The target is a helix-turn-helix family protein from Bacillus.

Target sequence: MLNTQRIKSLRQENGHSLEYVSKALGLKFKRTYHNVEKGETGLSVEKLKKLSELYGVSINDLIK

Starting antibody Fv, numbered sequentially along each chain: VH: QVQLVQSGAEVKKPGASVKVSCKASGYTSTAATIHWVRQAPGQGLEWMGYIHIALGVTKYAQNFQDRVTMTRDTSISTAYMELSRLRSDDTAVYYCARASIGSTSRPRMEYWGQGTTVTVSS VL: DIVMSQSPSSLSASVGDRVTITCKSSQSLFSSDINKNYLAWYQQKPGKSPKLLIYWASILESGVPDRFSGSGSGTDFTLTISSLQPEDFATYYCQQTSGTYTFGQGTKLEIK

Predicted structure:
């Protein structure tokens, strides 16, 4: 469901660390967000909305 | 063209607080961070922290963690920095700077406000 | 926080000179994740706000003259001005951008 390649490239192109994005989504650990980028876990609708707001992109841009 | 306009000069006594505003105009999205940077007379630039405009997420420099609060009001495209328990060595010019975020953005402070002079004296 | 050290603190030079300014960080600014260095350079003239010159250590910001260049990786970085112009007399700052955004102490470039 998540477009993990697109999500990772948004972070990398903006020079954001895993910790930066994890904090922006309200996650306690950067490992939690890292697992999302690796495709090992998903994101709730609330976290997905925050990710879209973080980067100024549509939610459709973040899903396959 | 993005422009950042800051609030006017302030004179404060030790122990008081100051709140500086930074209003963005032009073609701006809320996918951005506003950074605050100060410069004491004759000294270099000192980064204080940032706030993400859309999410309200903040990061503060260690030296300011217990005295600074950064907020924003997206309805008027304005970010705020409040510094409490002022001392004479907080006398400085305070700048806001914008780093845009997005699919083609790069990590840099590309737009700067004009600066706000804060003088702390008894 | 990462400490940024610039040298020299000041220098005098003439129009047409080639100038180098160095910046050292207390820890590596290289990210293997993006294969880039989290380092920027700014110019500031008296009474004015800083102006971005270079980001990712070596990428020139749009509208900045190509006599400015940045180089280096890891902990050691250099700003070079290949032929000084009258408008280049200013103070220059490096900045790490790796999660906090600390500046070097500055290098004042004065006319000889």
């Amino acid at each position: 469901m998540l477009n993990t390649q697109r999500i990772k490239s948004l972070r990398q192109e903006n020079g954001h660390s895993l910790e930066y994005v994890s904090k922006a989504l309200g996650l306690k650990f950067k490992r939690t967000y890292h697992n999302v980028e690796k495709g090992e876990t998903g994101l709730s609708v609330e976290k997905l909305k925050k990710l879209s707001e973080l980067y100024g992109v549509s939610i459709n841009d973040l899903i396959k | 063209q993005v422009q950042l306009v800051q609030s006017g000069a302030e004179v404060k006594k030790p122990g008081a607080s100051v709140k500086v505003s930074c209003k963005a105009s032009g073609y701006t999205s809320t996918a951005a961070t506003i950074h605050w940077v100060r410069q004491a007379p004759g000294q270099g630039l000192e980064w204080m922290g940032y706030i993400h405009i859309a999410l309200g997420v903040t990061k503060y420099a260690q030296n300011f963690q217990d005295r600074v609060t950064m907020t924003r009001d997206t309805s008027i495209s304005t970010a705020y920095m409040e510094l409490s328990r002022l001392r004479s060595d907080d006398t400085a010019v305070y700048y806001c700077a914008r780093a845009s975020i997005g699919s083609t953005s790069r990590p840099r402070m590309e737009y700067w406000g004009q600066g706000t002079t804060v003088t702390v004296s008894s | 926080d990462i400490v940024m050290s610039q040298s020299p603190s000041s220098l005098s030079a003439s129009v047409g000179d080639r100038v180098t300014i160095t910046c050292k960080s207390s820890q590596s600014l290289f990210s293997s994740d993006i294969n880039k260095n989290y380092l920027a350079w700014y110019q500031q003239k008296p009474g004015k706000s800083p102006k971005l010159l270079i980001y990712w250590a070596s990428i020139l910001e749009s509208g900045v003259p190509d006599r400015f260049s940045g180089s280096g990786s890891g902990t050691d970085f250099t700003l070079t001005i290949s032929s000084l112009q009258p408008e280049d007399f200013a103070t220059y700052y490096c900045q790490q951008t790796s999660g906090t955004y600390t500046f070097g102490q500055g290098t004042k470039l004065e006319i000889k």

All structures and outcomes here come from computed predictions, not from measurement.

The first trial makes the substitutions heavy Y50->F, L55->T and G102->R. Against its parent, the best design so far, the variant is predicted to bind far more weakly. In the parent, heavy Y50 rests on target Y20, heavy L55 covers target K50, E53 and L54, and the heavy G102 backbone hydrogen-bonds to target N14. The variant cannot be placed reliably, so the cause is uncertain.

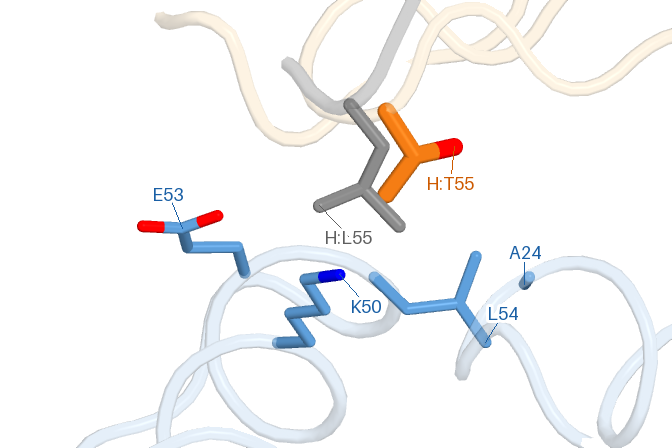
Heavy L55->T near target K50, E53 and L54, with the old side chain gray, the new one orange and target residues blue. Here and below, any dashes link polar atoms that lie close in one sampled model; a bond that most other predictions lack is treated as absent in the text.

For heavy Y50->I and S103->F with light Y38->R, the predicted outcome is a loss of affinity. The rings lying against target Y20 and G15 are removed, and a new one appears where heavy S103 only grazes target R6, L10 and E13. Lost packing is plausible, but no dependable structure confirms it.

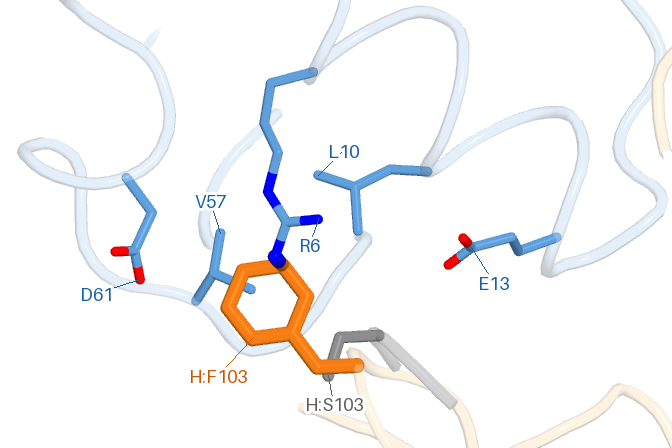
Heavy S103->F near target R6, L10 and E13.

With heavy A54->K, V57->I, G102->T and S103->W installed, the binder is expected to be far inferior. All four residues grow, including heavy A54 against target E53 and heavy V57 against target K23 and A24. They may crowd the interface, although the binding mode is unresolved.

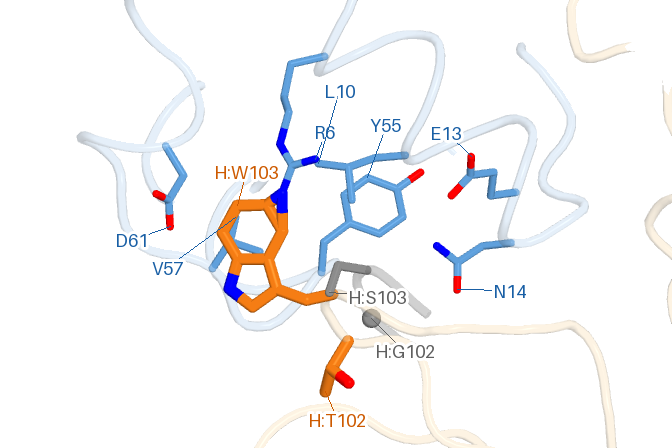
Heavy S103->W and G102->T near target L10, E13, N14 and Y55.

The next trial combines heavy A54->P, L55->N, G102->D and R106->T; relative to the parent, modelled binding deteriorates sharply. Proline restricts the backbone beside target E53, and asparagine puts a polar amide where leucine supplies hydrocarbon packing. Without a trustworthy pose, neither can be separated from the other changes.

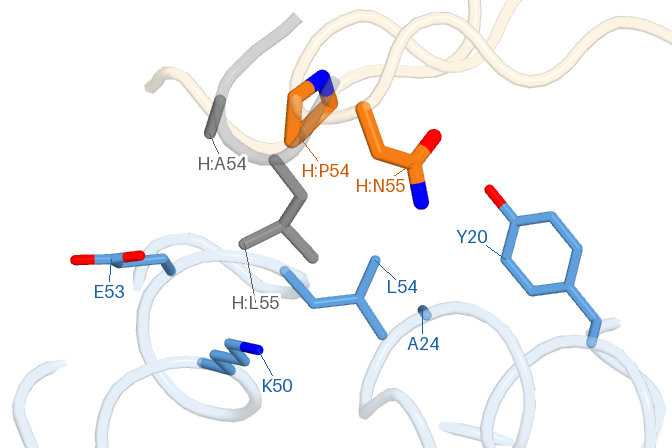
Heavy L55->N and A54->P near target K50, E53 and L54.

Binding is examined for heavy T33->E and I101->P, and the computed result is a gain over the parent. Threonine scarcely reaches target Y20, whereas the longer glutamate lies against it and forms a hydrogen bond. Proline gives up the isoleucine's packing on target H16 and Y55, heavy G102 loses its bond to target N14, and light W56 meets target G15. The new polar contact or a stiffer CDR-H3 may outweigh the losses. This variant becomes the parent.

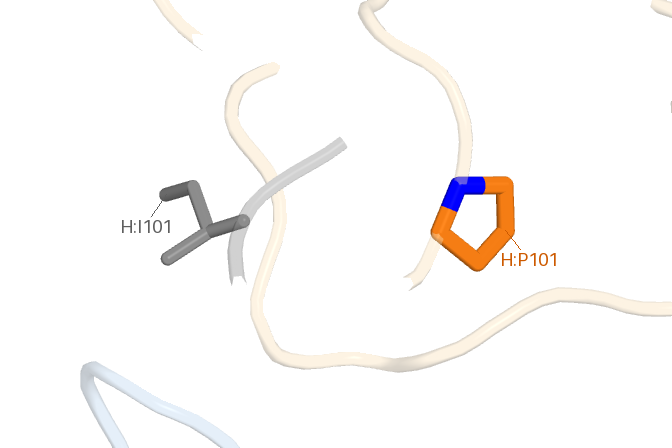
Heavy I101->P, with the old binder laid onto the new pose.

The variant carrying heavy L55->Y and T104->H with light W56->G is predicted to bind much more weakly than the parent. All three original residues make packing contacts: heavy L55 with target K50, E53 and L54, heavy T104 with target E13, and light W56 with target G15. Glycine offers nothing in place of the indole surface, but the new contacts cannot be assigned.

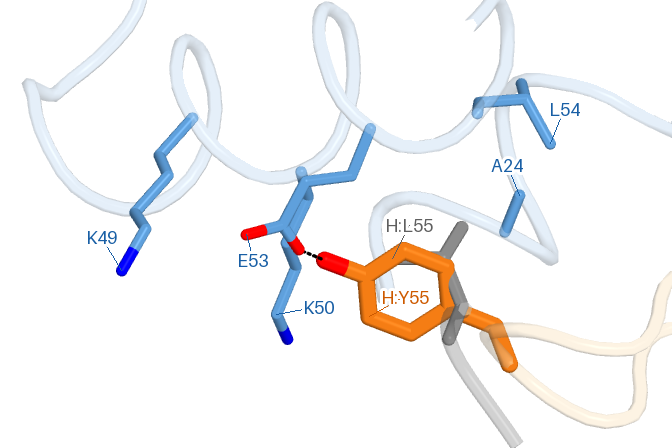
Heavy L55->Y near target K50, E53 and L54.

For heavy A31->S and E33->R with light D33->S, the prediction is a large loss of affinity. The heavy-chain partner of target Y20 reverses charge, the light-chain carboxylate paired with target R11 disappears, and the alanine against target Y55 turns polar. Any could matter, as the variant's placement is unsure.

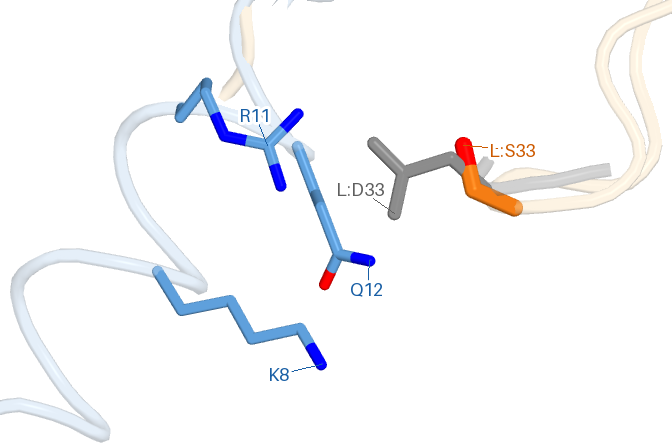
Light D33->S near target K8, R11 and Q12, with the variant laid onto the parent's pose.

Once heavy E33->Y and V57->E and light Y38->Q are installed, the modelled binder is inferior. Heavy Y33 hydrogen-bonds to target H16 and Y20, and heavy E57 turns from target K23 and A24 to bond with that same Y20. However, heavy Y50 loses target Y20, and light Q38 only skims target G15. Added hydrogen bonds apparently fail to repay lost packing.

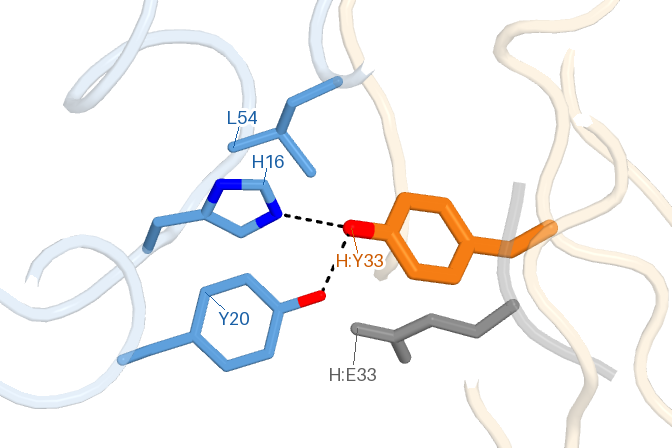
Heavy E33->Y near target H16, Y20 and L54.

With heavy G102->L and light D33->N and S98->Y, predicted binding improves greatly. Where glycine has no stable contact, heavy L102 packs against target N14 and Y55 and bonds to the former through its backbone. Light N33 gives up the salt bridge to target R11 and the bonds to target Q12, on which it now rests, while light Y98 merely brushes target G15. The pose shifts, and heavy E33 exchanges target Y20 for H16. The leucine is an attractive explanation, though it is not tested alone. All three substitutions are carried forward.

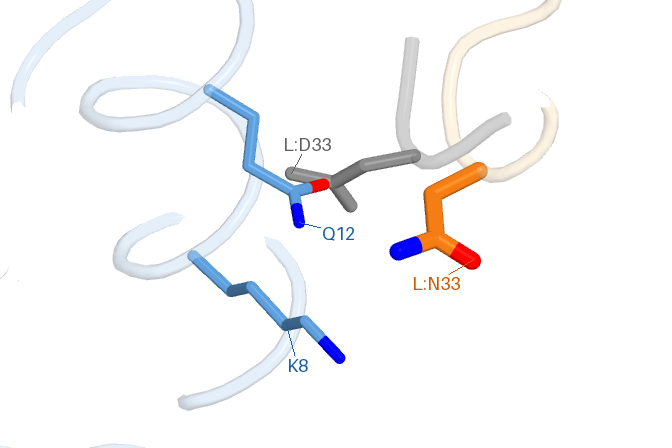
Light D33->N near target K8 and Q12, with the old binder laid onto the new pose.

Compared with this parent, the heavy S29->F, P101->I and L102->I variant is expected to bind more weakly. Heavy I101 reaches target Y55 in a shifted pose, but heavy I102 keeps none of the leucine's contacts, and heavy E33 loses target H16. Heavy position 29 remains unengaged. Isoleucine branches next to the backbone, which may suit heavy position 102 poorly.

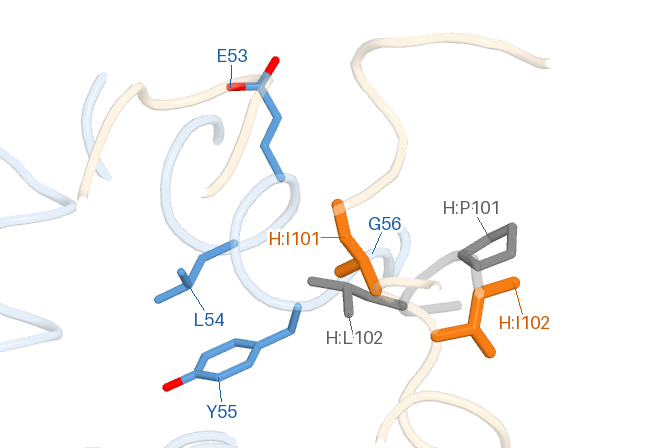
Heavy L102->I and P101->I near target L54 and Y55, with the old binder laid onto the new pose.

Heavy A31->Q and L102->I with light Y38->N and Y98->L give a large predicted loss of affinity. Heavy I102 still touches target N14 but loses the backbone bond and target Y55, and heavy Q31 moves from that tyrosine to target E53 and G56. Light N38 retains no hold on target Q12 or G15. Losses on both chains probably add together.

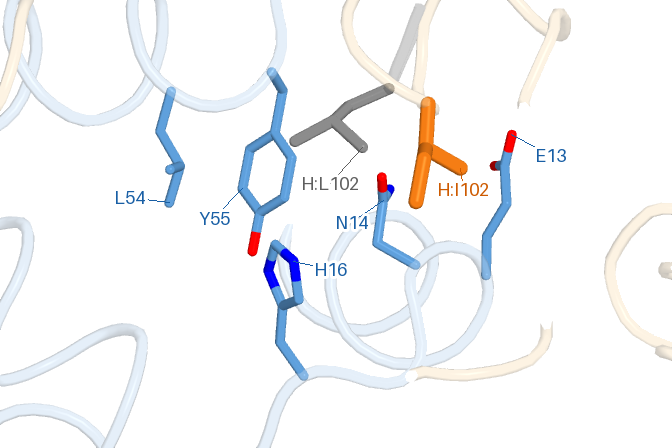
Heavy L102->I near target E13, N14 and Y55.

With heavy T104->S, R106->K and M109->E and light G99->H in place, the binder is predicted to be superior. Light H99 keeps the glycine's backbone bond to target G15 and adds a ring against target H16 and S17. The three new heavy residues make little or no contact, although heavy P101 takes over target Y55 from heavy A31 and L102. The histidine's added surface may explain the gain, but its effect is not isolated. This variant becomes the parent.

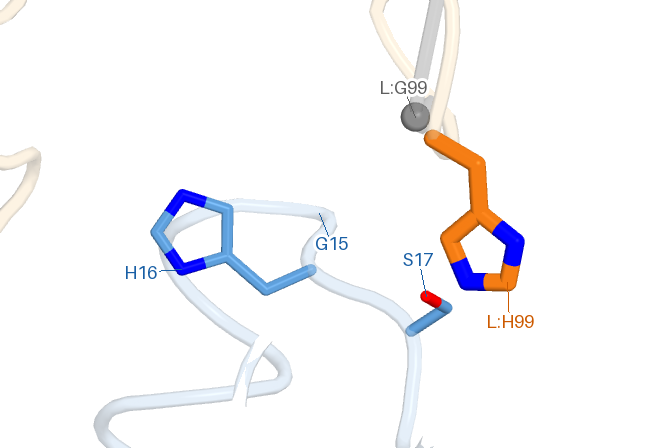
Light G99->H near target G15, H16 and S17.

After heavy I34->N and light Y98->S, computed binding persists essentially unchanged, and the parent is kept. Heavy position 34 has no stable target contact, and either residue at light position 98 only grazes target G15. The tyrosine therefore seems dispensable.

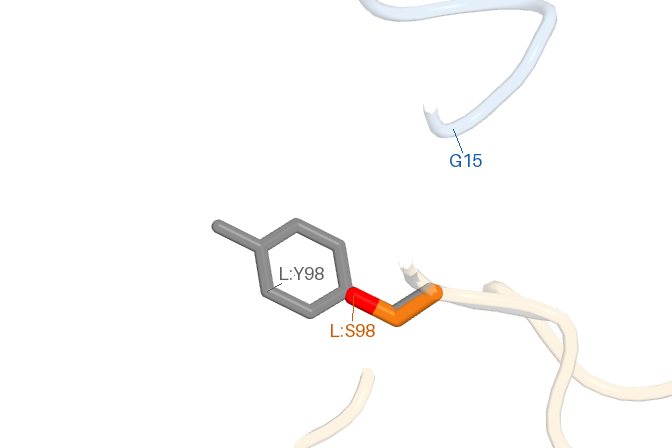
Light Y98->S near target G15.

Examining heavy K106->R and E109->F with light S31->N and N33->D yields predicted near parity with the parent, which again stays. Light D33 forms a salt bridge with target K8 and still bonds to target Q12, while light N31 loses the serine's bond to that glutamine. These effects may cancel, and the two heavy positions remain peripheral.

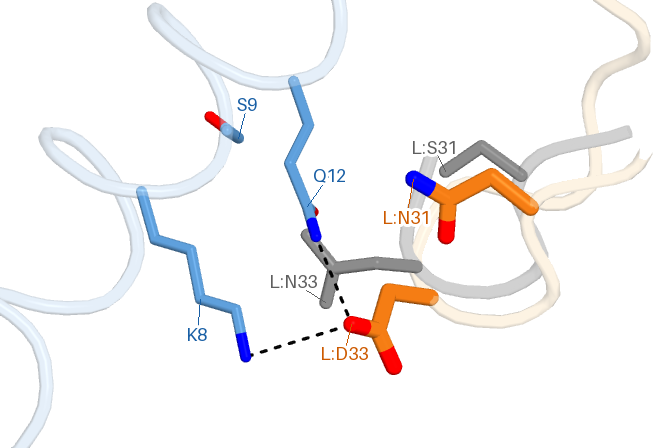
Light N33->D and S31->N near target K8, S9 and Q12.

The variant with heavy A31->F and H52->N and light I34->L and Y38->R binds far more weakly in the model. Heavy N52 loses the histidine's bond to the target L54 backbone, and heavy F31 settles on target E53 and G56. Light L34 keeps target E13 but releases S9 and Q12. Light R38 preserves the bond to the target Q12 backbone without the tyrosine's packing, suggesting that the ring contributes too.

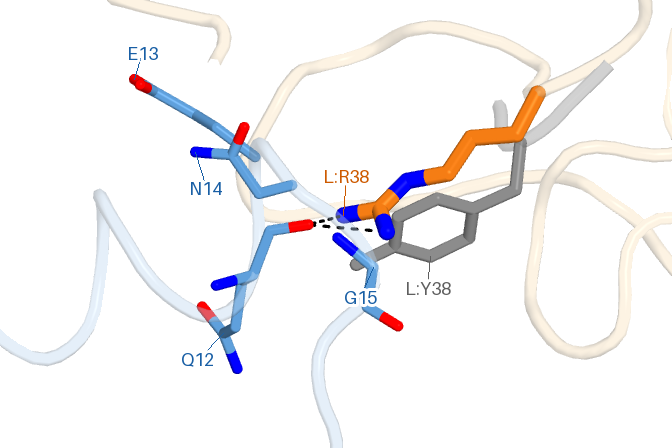
Light Y38->R near target Q12, E13, N14 and G15.

For heavy H52->Y and light W56->H, the computed outcome is a large loss of affinity. Both keep their contacts and add backbone hydrogen bonds, to target E53 and E13 respectively, so the local contacts do not explain it. The cost may lie elsewhere in CDR-H2, where heavy L55, T58 and K59 lose target K50, K23 and Y20, in that order.

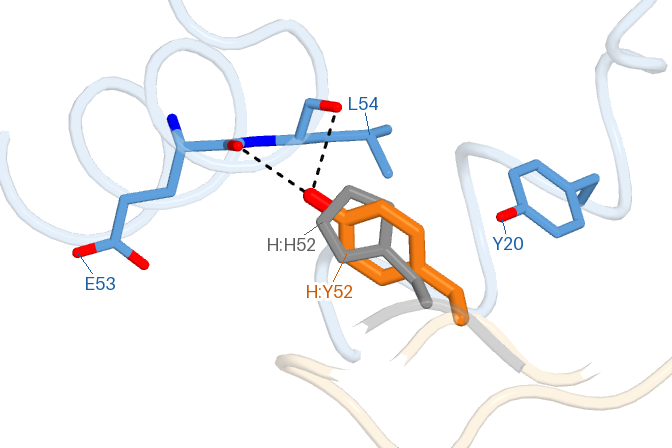
Heavy H52->Y near target Y20, E53 and L54.

With heavy H52->Y and light S31->E and Y38->L installed, the binder is expected to be far inferior. The parent's residues hydrogen-bond to target L54 on the heavy side and target Q12 on the light side, and leucine's side chain cannot form such a bond. No reliable pose shows which change matters.

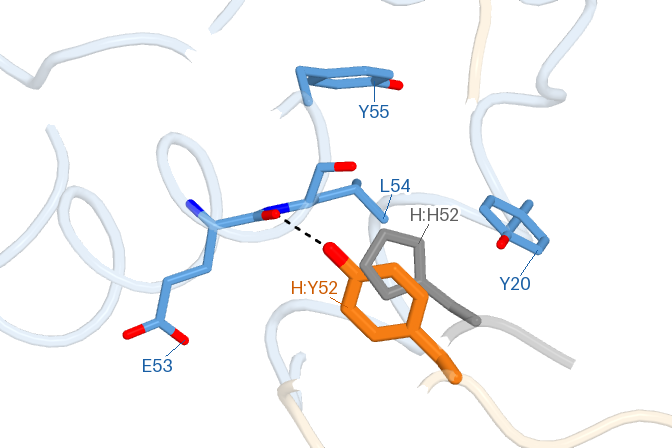
Heavy H52->Y near target Y20, E53, L54 and Y55.

The best design overall carries heavy T33->E, I101->P, G102->L, T104->S, R106->K and M109->E with light D33->N, S98->Y and G99->H. It is predicted to bind far better than the starting Fv, through a confidently modelled interface.

Final sequence: VH: QVQLVQSGAEVKKPGASVKVSCKASGYTSTAAEIHWVRQAPGQGLEWMGYIHIALGVTKYAQNFQDRVTMTRDTSISTAYMELSRLRSDDTAVYYCARASPLSSSKPREEYWGQGTTVTVSS VL: DIVMSQSPSSLSASVGDRVTITCKSSQSLFSSNINKNYLAWYQQKPGKSPKLLIYWASILESGVPDRFSGSGSGTDFTLTISSLQPEDFATYYCQQTYHTYTFGQGTKLEIK

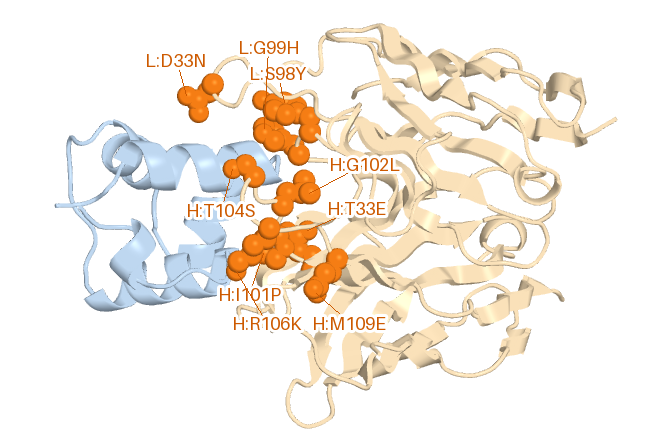
The final complex, with the target pale blue, the binder pale orange and side chains that differ from the start as orange spheres.

The predictions favor a binder that combines close packing with hydrogen bonds along target Q12 to S17. On the heavy chain, that means leucine at 102 against target E13 and N14, proline at 101 beside target Y55, and glutamate at 33 bonded to target H16. On the light chain, it means histidine at 99 over target H16 and S17, tyrosine at 38, isoleucine at 34 and tryptophan at 56 for packing, and small polar residues at 31 and 33 for target Q12. Against the helical surface around target Y20, K23 and L54, they favor retaining aromatic heavy Y50, hydrogen-bonding H52, and aliphatic L55 and V57. Light position 98 and heavy position 109 appear tolerant.

The predictions disfavor variants with beta-branched or charged residues at heavy 102, or with replacements for heavy Y50, H52 or L55 or light Y38. Because every substitution is tested alongside others, these preferences remain inferences, but extra hydrogen bonds repeatedly fail to help when established packing is lost.